# An antibody Fv against a GyrI-like domain-containing protein

A lysine on a loop, beside a helix bearing exposed aromatic side chains, is the landmark of this site on a GyrI-like domain-containing protein from Bacillota. The binder was an antibody Fv, numbered sequentially along VH and VL. All structures and binding changes described here came from a computational model of the interface, and none was measured.

Target sequence: MESGKYLTFLIPHTTDAVQTAWKMCFSELEKLGYLFDKSRPIMERYRKTFVDRHYCELCVPILQFGFELLS

Starting Fv: VH: QVQLQESGPGLVAPSQSLSITCTVSGFSLTSSDVNWVRQPPGKGLEWLGMINSDGRTSYNSALKSRLSISKDNSKSQVFLKMNSLHTDDTARYYCAREYLPRFDYWGQGTTLTVSS VL: DIVLTQSPASLSASVGETVTITCRASGNVHYVLAWYQQKQGKSPQLLVYYADNLADGVPSRFSGSGSGTQYSLKINSLQPEDFGSYYCQHDLRLPSTFGGGTKLEIK

Modelled complex:
Amino acid sequence: MESGKYLTFLIPHTTDAVQTAWKMCFSELEKLGYLFDKSRPIMERYRKTFVDRHYCELCVPILQFGFELLS
Amino acid sequence: QVQLQESGPGLVAPSQSLSITCTVSGFSLTSSDVNWVRQPPGKGLEWLGMINSDGRTSYNSALKSRLSISKDNSKSQVFLKMNSLHTDDTARYYCAREYLPRFDYWGQGTTLTVSS
Amino acid sequence: DIVLTQSPASLSASVGETVTITCRASGNVHYVLAWYQQKQGKSPQLLVYYADNLADGVPSRFSGSGSGTQYSLKINSLQPEDFGSYYCQHDLRLPSTFGGGTKLEIK
């Protein structure tokens, strides 16, 4: 996992939920005003503490929040 | 109104260098990415590279040794530079805006002919 | 690098017909697949992004679908202005790549 900022989605550890997260993640970035960093990969992350509770993560790389978009 | 417009030399000799300028309006270069795409006559689209809103660049690996992309945010300009031109570099060159993974606005393109 | 294979490479159809163009990716592109229309002598124009979202101003006779490695563009009731070339593009990660194109011609 490359260093930098990520928007991380905590999602149920099921095939359907992971697929839905992939489909929805860019609309969520748009709603929140984040810029996607295409130079780093989107990653599914399976940390034991979350998987034990039946969750996993979708980590979407983002650029610094665009202050110019808010002014 | 989002607009992009490419300008370049038109005709260049082999082994020389190319500089194309993409002038943008209606958006800030700090809030969107800009991609470069070329199209040889009668052929398909080939991605050349991009510069993101933070100024980081990425290039098509086959062309990386010859390409340079830079920008001037205050002038709303993105620059494509290509060294060591061959006749195979003859193409129409486009710049395109990207906000999230889509190229939603394209310039009209500028034709480069590489010929002796 | 993810390679996109479009089929067919060319297609002849009459006004009023429904056509489907396919795009197959060499790896999963997770819905990050766009379609562009390019008319002769013009720049490409975005039709569909993120597999099935229609770009602003695009007529509803265009639709995108697919997931994983298989995607399609469907054009219902072809109009004279729909003839030209169509390209798919993945944009999940760098490098972004385009399909080889499909030329749609009037029969």

At the start, that lysine, target Lys38, formed salt bridges with VH Glu98 and VL Asp91. VH CDR3 and VL CDR1 and CDR2 covered the target helix around Trp22 and Phe26, where target Lys23 paired with VL Asp52 and target Glu30 with VH Arg102. Each trial was built on, and compared with, the best design so far, called the parent.

## Trial 1: VH Asp54Gln + VL Asp91Glu

This pair left predicted binding essentially unchanged and was not kept. In VH CDR2, Asp54 had only grazed target Leu63, whereas the longer Gln packed against it and hydrogen-bonded to its backbone. VL Glu91 retained the salt bridge to target Lys38 but not the packing, and VH Arg56 lost its hydrogen bond to target Ser39. Gains and losses may have cancelled.

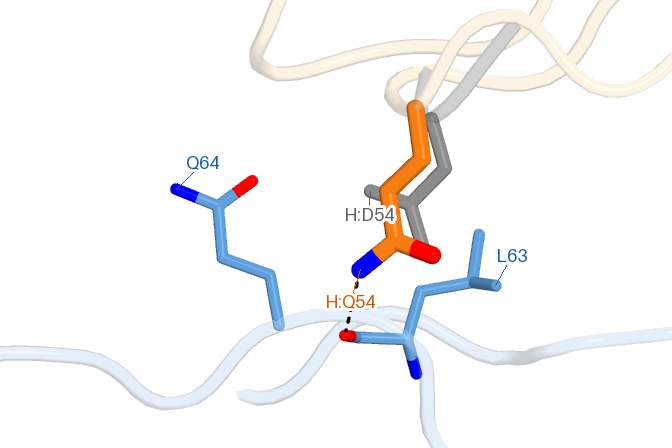
VH Asp54Gln is shown with the old side chain in gray, the new one in orange, and target Leu63 and Gln64 in blue. In every panel, a dashed line is a polar contact in that particular model; some don't hold up in repeat predictions, and the text doesn't count them.

## Trial 2: VH Glu98Phe + VL Asp52Glu

The variant was a far poorer predicted binder and could not be placed reliably on the target. In the parent, VH Glu98 bridged to target Lys38 and VL Asp52 to target Lys23. Glu52 preserved its charge, while Phe98 put a bulky, uncharged ring beside a lysine. That makes Phe98 the likelier cause, although it was not tested alone.

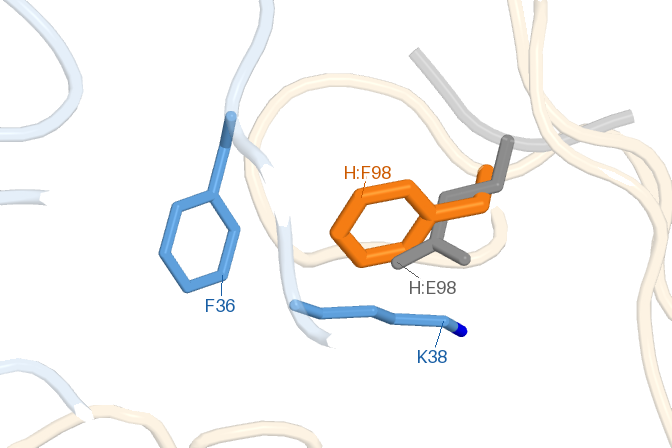
VH Glu98Phe is shown near target Phe36 and Lys38.

## Trial 3: VH Arg102Ile + VL Leu92Phe

Together these gave a much poorer predicted binder, with no trustworthy model of the complex. Ile could not reproduce the salt bridge from VH Arg102 to target Glu30. VL Leu92, in CDR3, had lightly brushed target Trp22, Phe36 and Ile42, where a rigid ring might not fit. Either substitution could have done the damage.

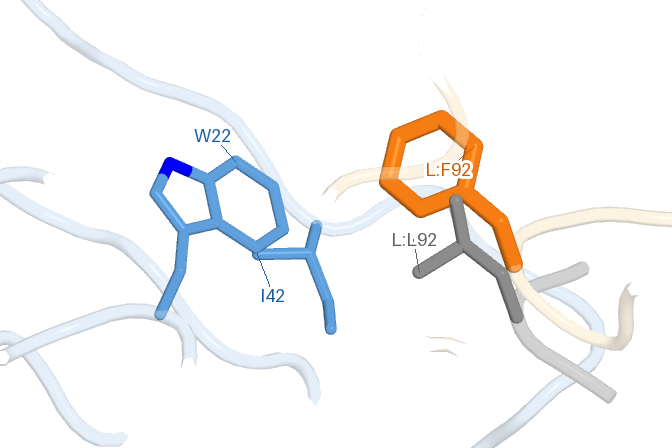
VL Leu92Phe is shown with target Trp22 and Ile42.

## Trial 4: VH Glu98Tyr + VL His30Met

A far poorer predicted binder resulted, again without a dependable binding geometry. Tyr98 removed a charge partner of target Lys38, and Met30 replaced a ring that had rested on target Trp22. Both aromatic replacements of VH Glu98 had now accompanied an uncertain complex, suggesting that the acid mattered, though each came with a second substitution.

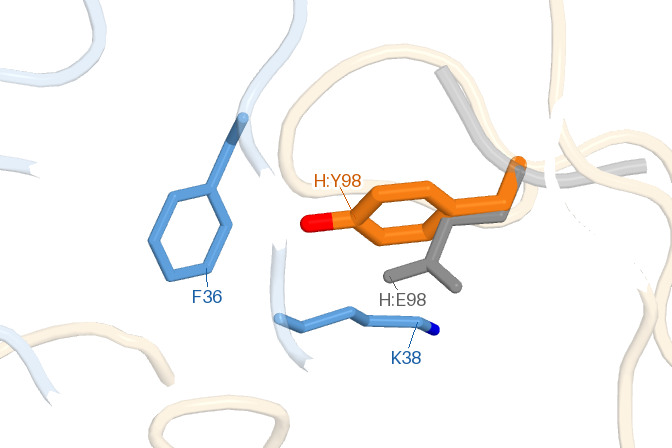
VH Glu98Tyr is drawn beside target Phe36 and Lys38.

## Trial 5: VH Asp54Glu + VL Tyr31Phe

This design was a better predicted binder and became the parent. With an extra methylene, VH Glu54 packed on target Leu63 and hydrogen-bonded to the backbone of target Gln64. VL Phe31, in CDR1, lay against target Gln19, Trp22 and Lys23 just as Tyr had, so those contacts did not need the hydroxyl. The added reach at VH 54 is a plausible explanation, but Gln had made similar contacts without a net gain, and neither substitution was isolated.

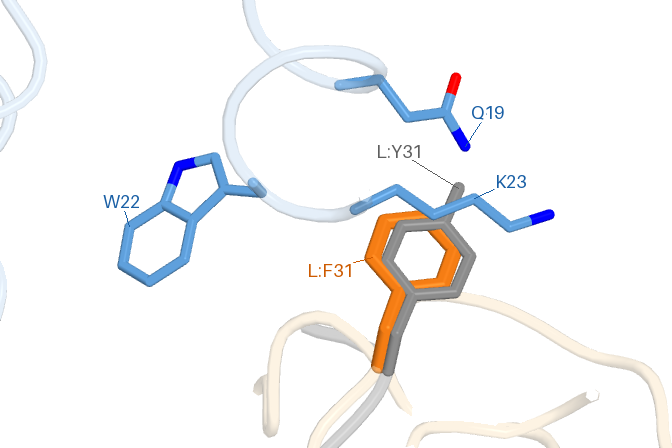
VL Tyr31Phe is shown against target Gln19, Trp22 and Lys23.

## Trial 6: VH Pro101Val

Predicted binding was about level with the parent, which stayed in place. Val packed on target Phe26 and Phe36, as Pro had, while VL Leu94 lost contact with target Ser39. This CDR3 position appeared to accept either compact nonpolar side chain against the two rings.

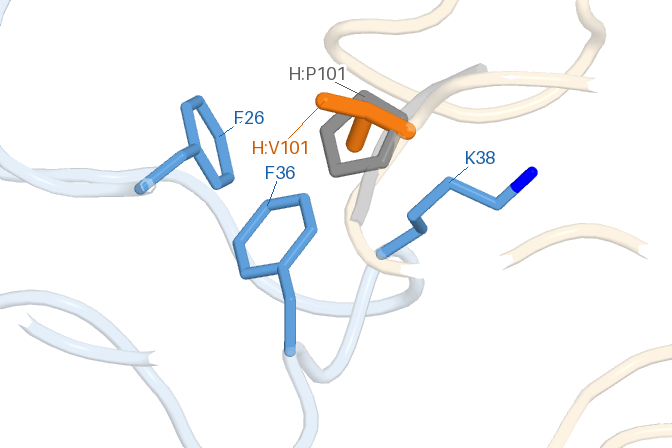
VH Pro101Val is shown with target Phe26, Phe36 and Lys38.

## Trial 7: VH Pro101Val + VL Asp91Thr

The combination made a better predicted binder, and both substitutions were carried forward. VH Val101 touched target Lys38 as well as Phe26 and Phe36. VL 91 gave up its salt bridge and packing with that lysine and instead hydrogen-bonded to it through its own backbone. VL Leu92 settled onto target Trp22, and VL Leu94 again left target Ser39.

Since Val101 alone had been neutral, the gain pointed to Thr91, by itself or in concert with Val101. Burying an acid has a desolvation cost, which may not have been repaid when VH Glu98 already balanced the lysine's charge.

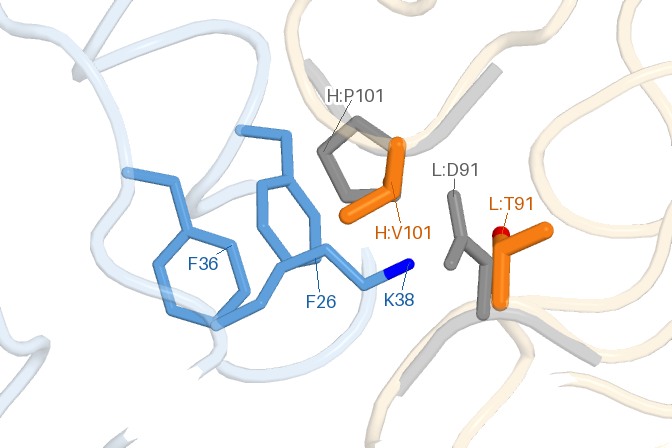
VH Pro101Val and VL Asp91Thr are shown around target Phe26, Phe36 and Lys38.

## Trial 8: VL His30Arg + VL Leu92Tyr

These substitutions yielded a much poorer predicted binder. Both positions packed on target Trp22 before and after, but the backbone hydrogen bond from VL Thr91 to target Lys38 disappeared. Two larger side chains around the same tryptophan may have displaced VL CDR3.

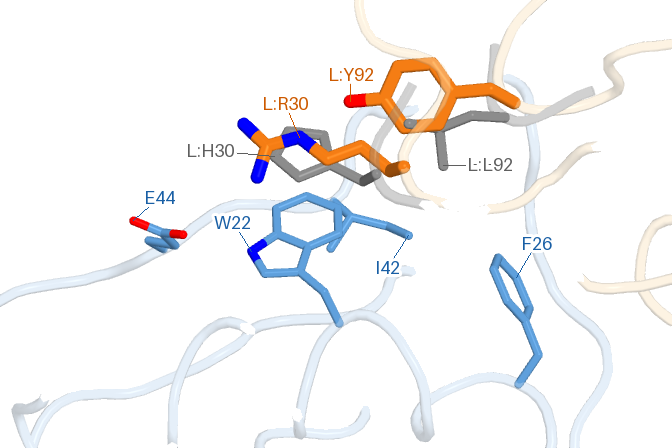
VL Leu92Tyr and VL His30Arg are shown near target Trp22, Phe26, Ile42 and Glu44.

## Trial 9: VH Glu54Leu + VL Val32Ala

The result was a poorer predicted binder. In this parent, VH Glu54 packed on target Leu63 and Phe65 and hydrogen-bonded to the Phe65 backbone. Leu, lacking a polar tip, kept only the Leu63 contact. VL Ala32 no longer reached target Phe26, which Val had covered. VL Leu94 regained target Ser39, but the VL Thr91 hydrogen bond and the packing of VL Leu92 on target Trp22 were lost. Both substitutions removed contacts, so either could have contributed.

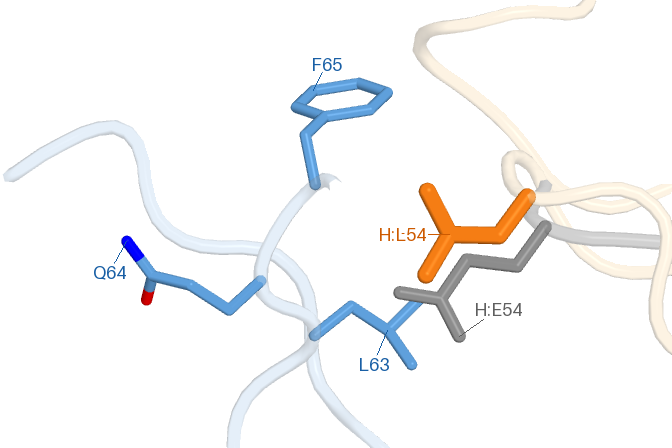
VH Glu54Leu is shown beside target Leu63, Gln64 and Phe65.

## Trial 10: VL Leu92Tyr

On its own, this substitution produced a far poorer predicted binder. Tyr still lay on target Trp22, and neighbouring VL Thr91 again lost its hydrogen bond to target Lys38. Tyr92 was therefore enough to account for a large drop like that in trial 8, leaving Arg30 unjudged. Together with the Phe92 variant, this suggested that the space suited an aliphatic side chain better than a ring.

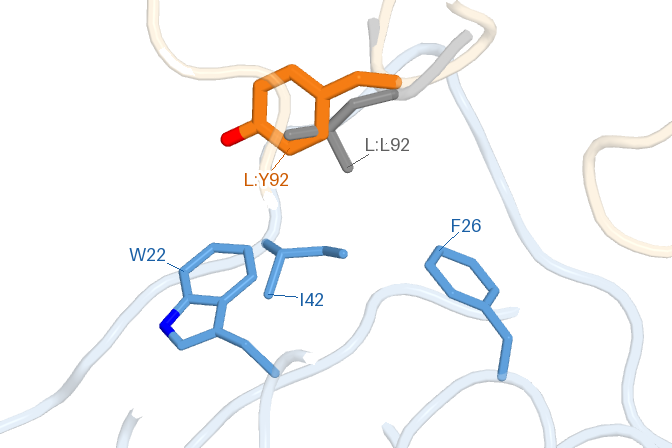
VL Leu92Tyr is drawn with target Trp22, Phe26 and Ile42.

## Trial 11: VL Val32Pro

Proline here made the Fv a much poorer predicted binder. It packed on target Phe26 as Val had. VL Leu92 shifted from target Trp22 to Phe36 and Ile42, and VH Met50 gained contact with target Lys38. These contacts did not explain so large a drop. Proline restricts the backbone and lacks an amide hydrogen, so it may have strained VL CDR1.

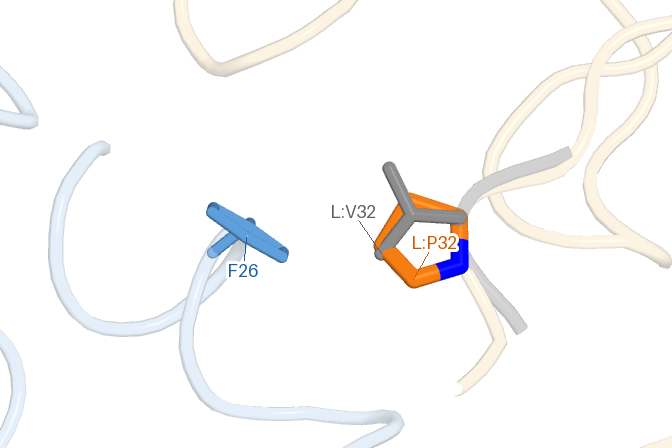
VL Val32Pro is shown next to target Phe26.

## Trial 12: VH Tyr99Gly + VH Arg102Lys

This pair was a far poorer predicted binder than the parent. Tyr99 had packed on target Glu30 and Arg102 had formed a salt bridge with it, but neither replacement held a stable target contact. VL Thr91 also lost its hydrogen bond, and VL Leu92 left target Trp22. Keeping the positive charge was not enough in this setting. Lys may have lacked the reach of Arg, or Gly may have loosened the loop.

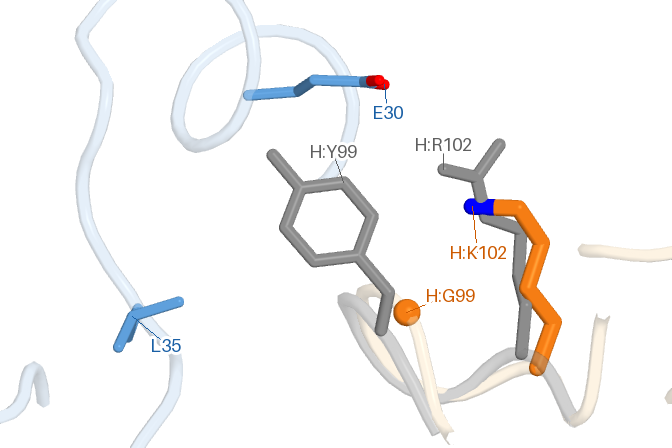
VH Tyr99Gly and VH Arg102Lys are shown near target Glu30 and Leu35.

## Trial 13: VH Thr30Asn + VL Leu94Ile

The variant was neither a better nor a poorer predicted binder to any clear degree, and was not adopted. VH 30, in CDR1, remained at the fringe of target Leu35, and VL Ile94 packed on target Lys38 like Leu before it. VH Glu98 lost its packing on that lysine, VL Thr91 its hydrogen bond, and VL Leu92 its contact with target Trp22. Those losses carried no evident net cost here, a caution against using them alone to explain other trials.

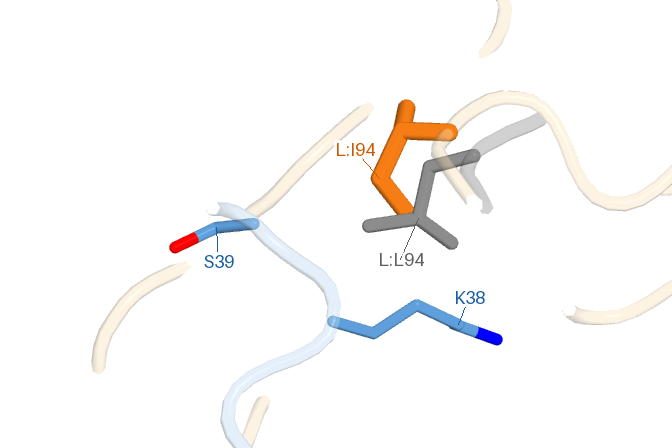
VL Leu94Ile is shown with target Lys38 and Ser39.

## Trial 14: VH Glu98Asp + VH Tyr99Ile

A poorer predicted binder came from this pair. The shorter Asp98 kept the salt bridge to target Lys38 but stopped packing against it, and Ile99 lost the contact that Tyr had made with target Glu30. The VL Thr91 hydrogen bond also went. The drop was milder than in the trials with an aromatic at VH 98, consistent with a benefit from retaining the charge.

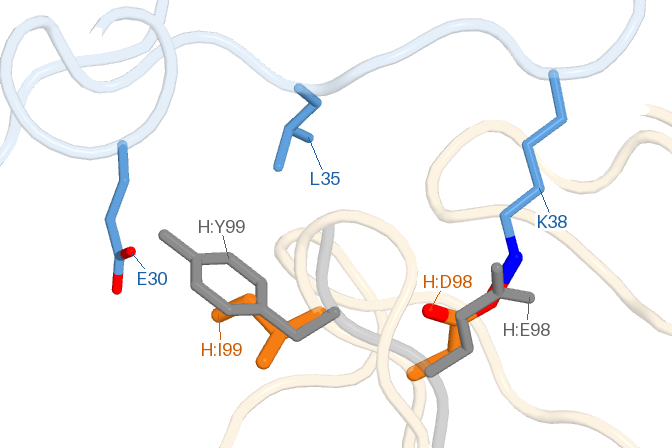
VH Glu98Asp and VH Tyr99Ile are shown with target Glu30, Leu35 and Lys38.

## Trial 15: VL Tyr50Arg

This single substitution gave a better predicted binder and was carried forward. Tyr50, in CDR2, had packed on target Phe26. Arg preserved that contact and added a hydrogen bond to target Ser27. Arginine can lie along an aromatic ring while its guanidinium donates hydrogen bonds, which probably suited this meeting of nonpolar and polar surface.

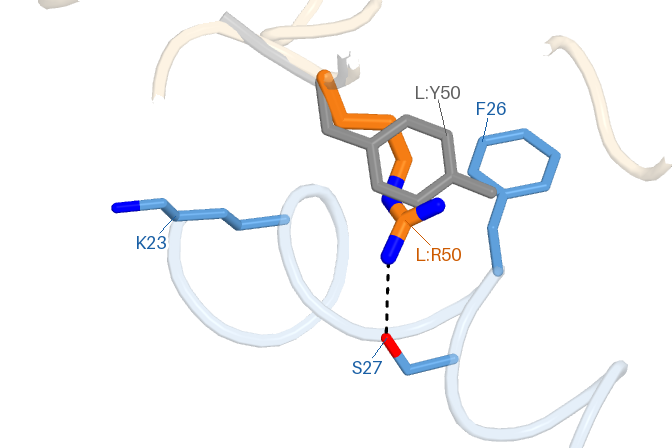
VL Tyr50Arg is shown beside target Lys23, Phe26 and Ser27.

## Trial 16: VL Phe31Met + VL Val32Ile

The new design was a poorer predicted binder. Met31 touched only target Lys23, giving up the contacts of Phe with target Gln19 and Trp22, while Ile32 stayed on target Phe26. New hydrogen bonds, from VL Arg50 to the target Lys23 backbone and from VL Ser96 to target Lys38, did not compensate, and VH Tyr99 left target Leu35. Losing the broad ring seemed the likelier cause, although the extra bulk of Ile32 could not be excluded.

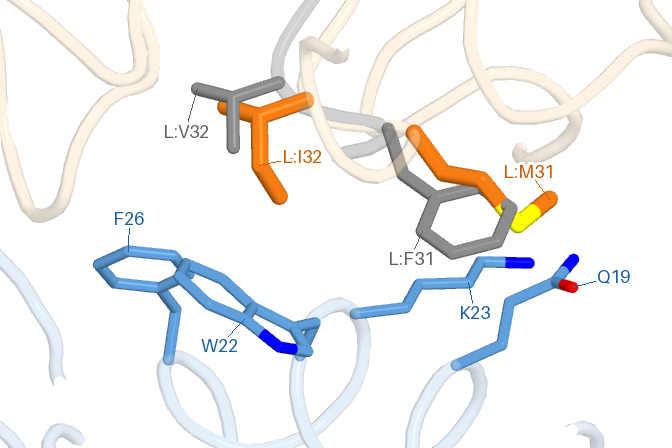
VL Phe31Met and VL Val32Ile are drawn with target Gln19, Trp22, Lys23 and Phe26.

## Trial 17: VH Glu98Gln + VH Leu100Tyr

These changes left a far poorer predicted binder. Gln98 still packed on target Lys38, but a hydrogen bond replaced its salt bridge, and VH Asp33 paired with the lysine instead. Tyr100 kept the contacts of Leu with target Leu29 and Glu30, and exchanged Leu35 for Tyr34, hydrogen-bonding to the latter's backbone. VH Tyr99 also left target Leu35, and the hydrogen bonds of VL Arg50 and VL Thr91 were lost. The missing charge, the larger ring or both may have unsettled the interface.

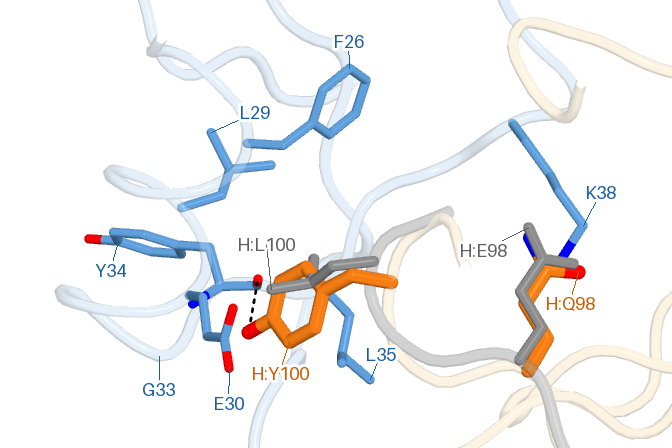
VH Leu100Tyr and VH Glu98Gln are shown with target Phe26, Leu29, Glu30, Tyr34, Leu35 and Lys38.

## Trial 18: VH Val101Leu + VL Thr91Ala

This variant was a much poorer predicted binder. Leu101 packed on target Phe26 and Phe36 and also touched Lys38, while Ala91 kept the backbone hydrogen bond to that lysine. The contacts offered no clear explanation. Leu may have crowded a space that fitted Pro and Val, or the Thr side chain may have supported its own loop.

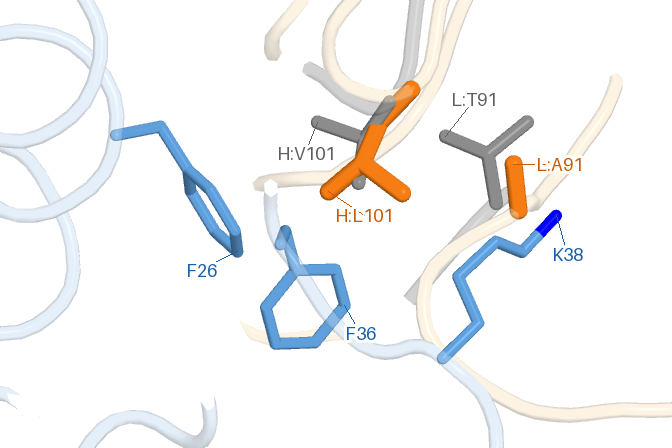
VH Val101Leu and VL Thr91Ala are shown around target Phe26, Phe36 and Lys38.

## The final design

The best design was the one from trial 15, carrying VH Asp54Glu + VH Pro101Val + VL Tyr31Phe + VL Tyr50Arg + VL Asp91Thr. It was a far better predicted binder than the starting Fv, and its interface was modelled with confidence.

Final Fv: VH: QVQLQESGPGLVAPSQSLSITCTVSGFSLTSSDVNWVRQPPGKGLEWLGMINSEGRTSYNSALKSRLSISKDNSKSQVFLKMNSLHTDDTARYYCAREYLVRFDYWGQGTTLTVSS VL: DIVLTQSPASLSASVGETVTITCRASGNVHFVLAWYQQKQGKSPQLLVYRADNLADGVPSRFSGSGSGTQYSLKINSLQPEDFGSYYCQHTLRLPSTFGGGTKLEIK

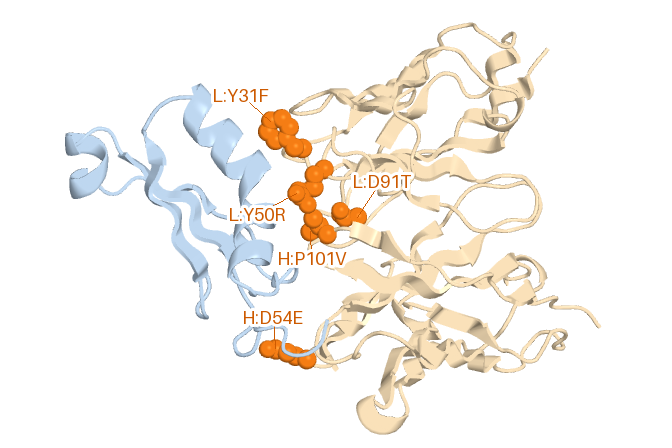
The final complex is shown with the target in pale blue, the Fv in pale orange, and the side chains that differ from the start as orange spheres.

## What this target wants from a binder

At target Lys38, the predictions favored an acid at VH 98, preferably Glu, with neutral Thr at VL 91 and Leu or Ile at VL 94. Every variant lacking the VH 98 acid fared far worse, though all carried a second substitution.

Around target Phe26 and Phe36, they favored compact nonpolar side chains, Val at both VH 101 and VL 32. Arg at VL 50, covering Phe26 while bonding to Ser27, was the only improvement from a lone substitution. Near target Trp22, the preferred set was VL His30, a ring at VL 31 and Leu at VL 92.

The best model also kept VH Tyr99 and VH Leu100 over target Glu30 and Leu35, with salt bridges from VH Arg102 to target Glu30 and from VL Asp52 to target Lys23. VH Glu54 reached target Leu63, but its backbone hydrogen bond varied between models and was absent from the final one.

The clearest things to avoid were Tyr at VL 92 and Pro at VL 32, each predicted to be very costly alone. Paired substitutions also argued against enlarging VH 100 or VH 101, or removing the ring at VH 99 or VL 31. Throughout, the predictions favored side chains that fitted the available space, and extra contacts did not guarantee a better predicted binder.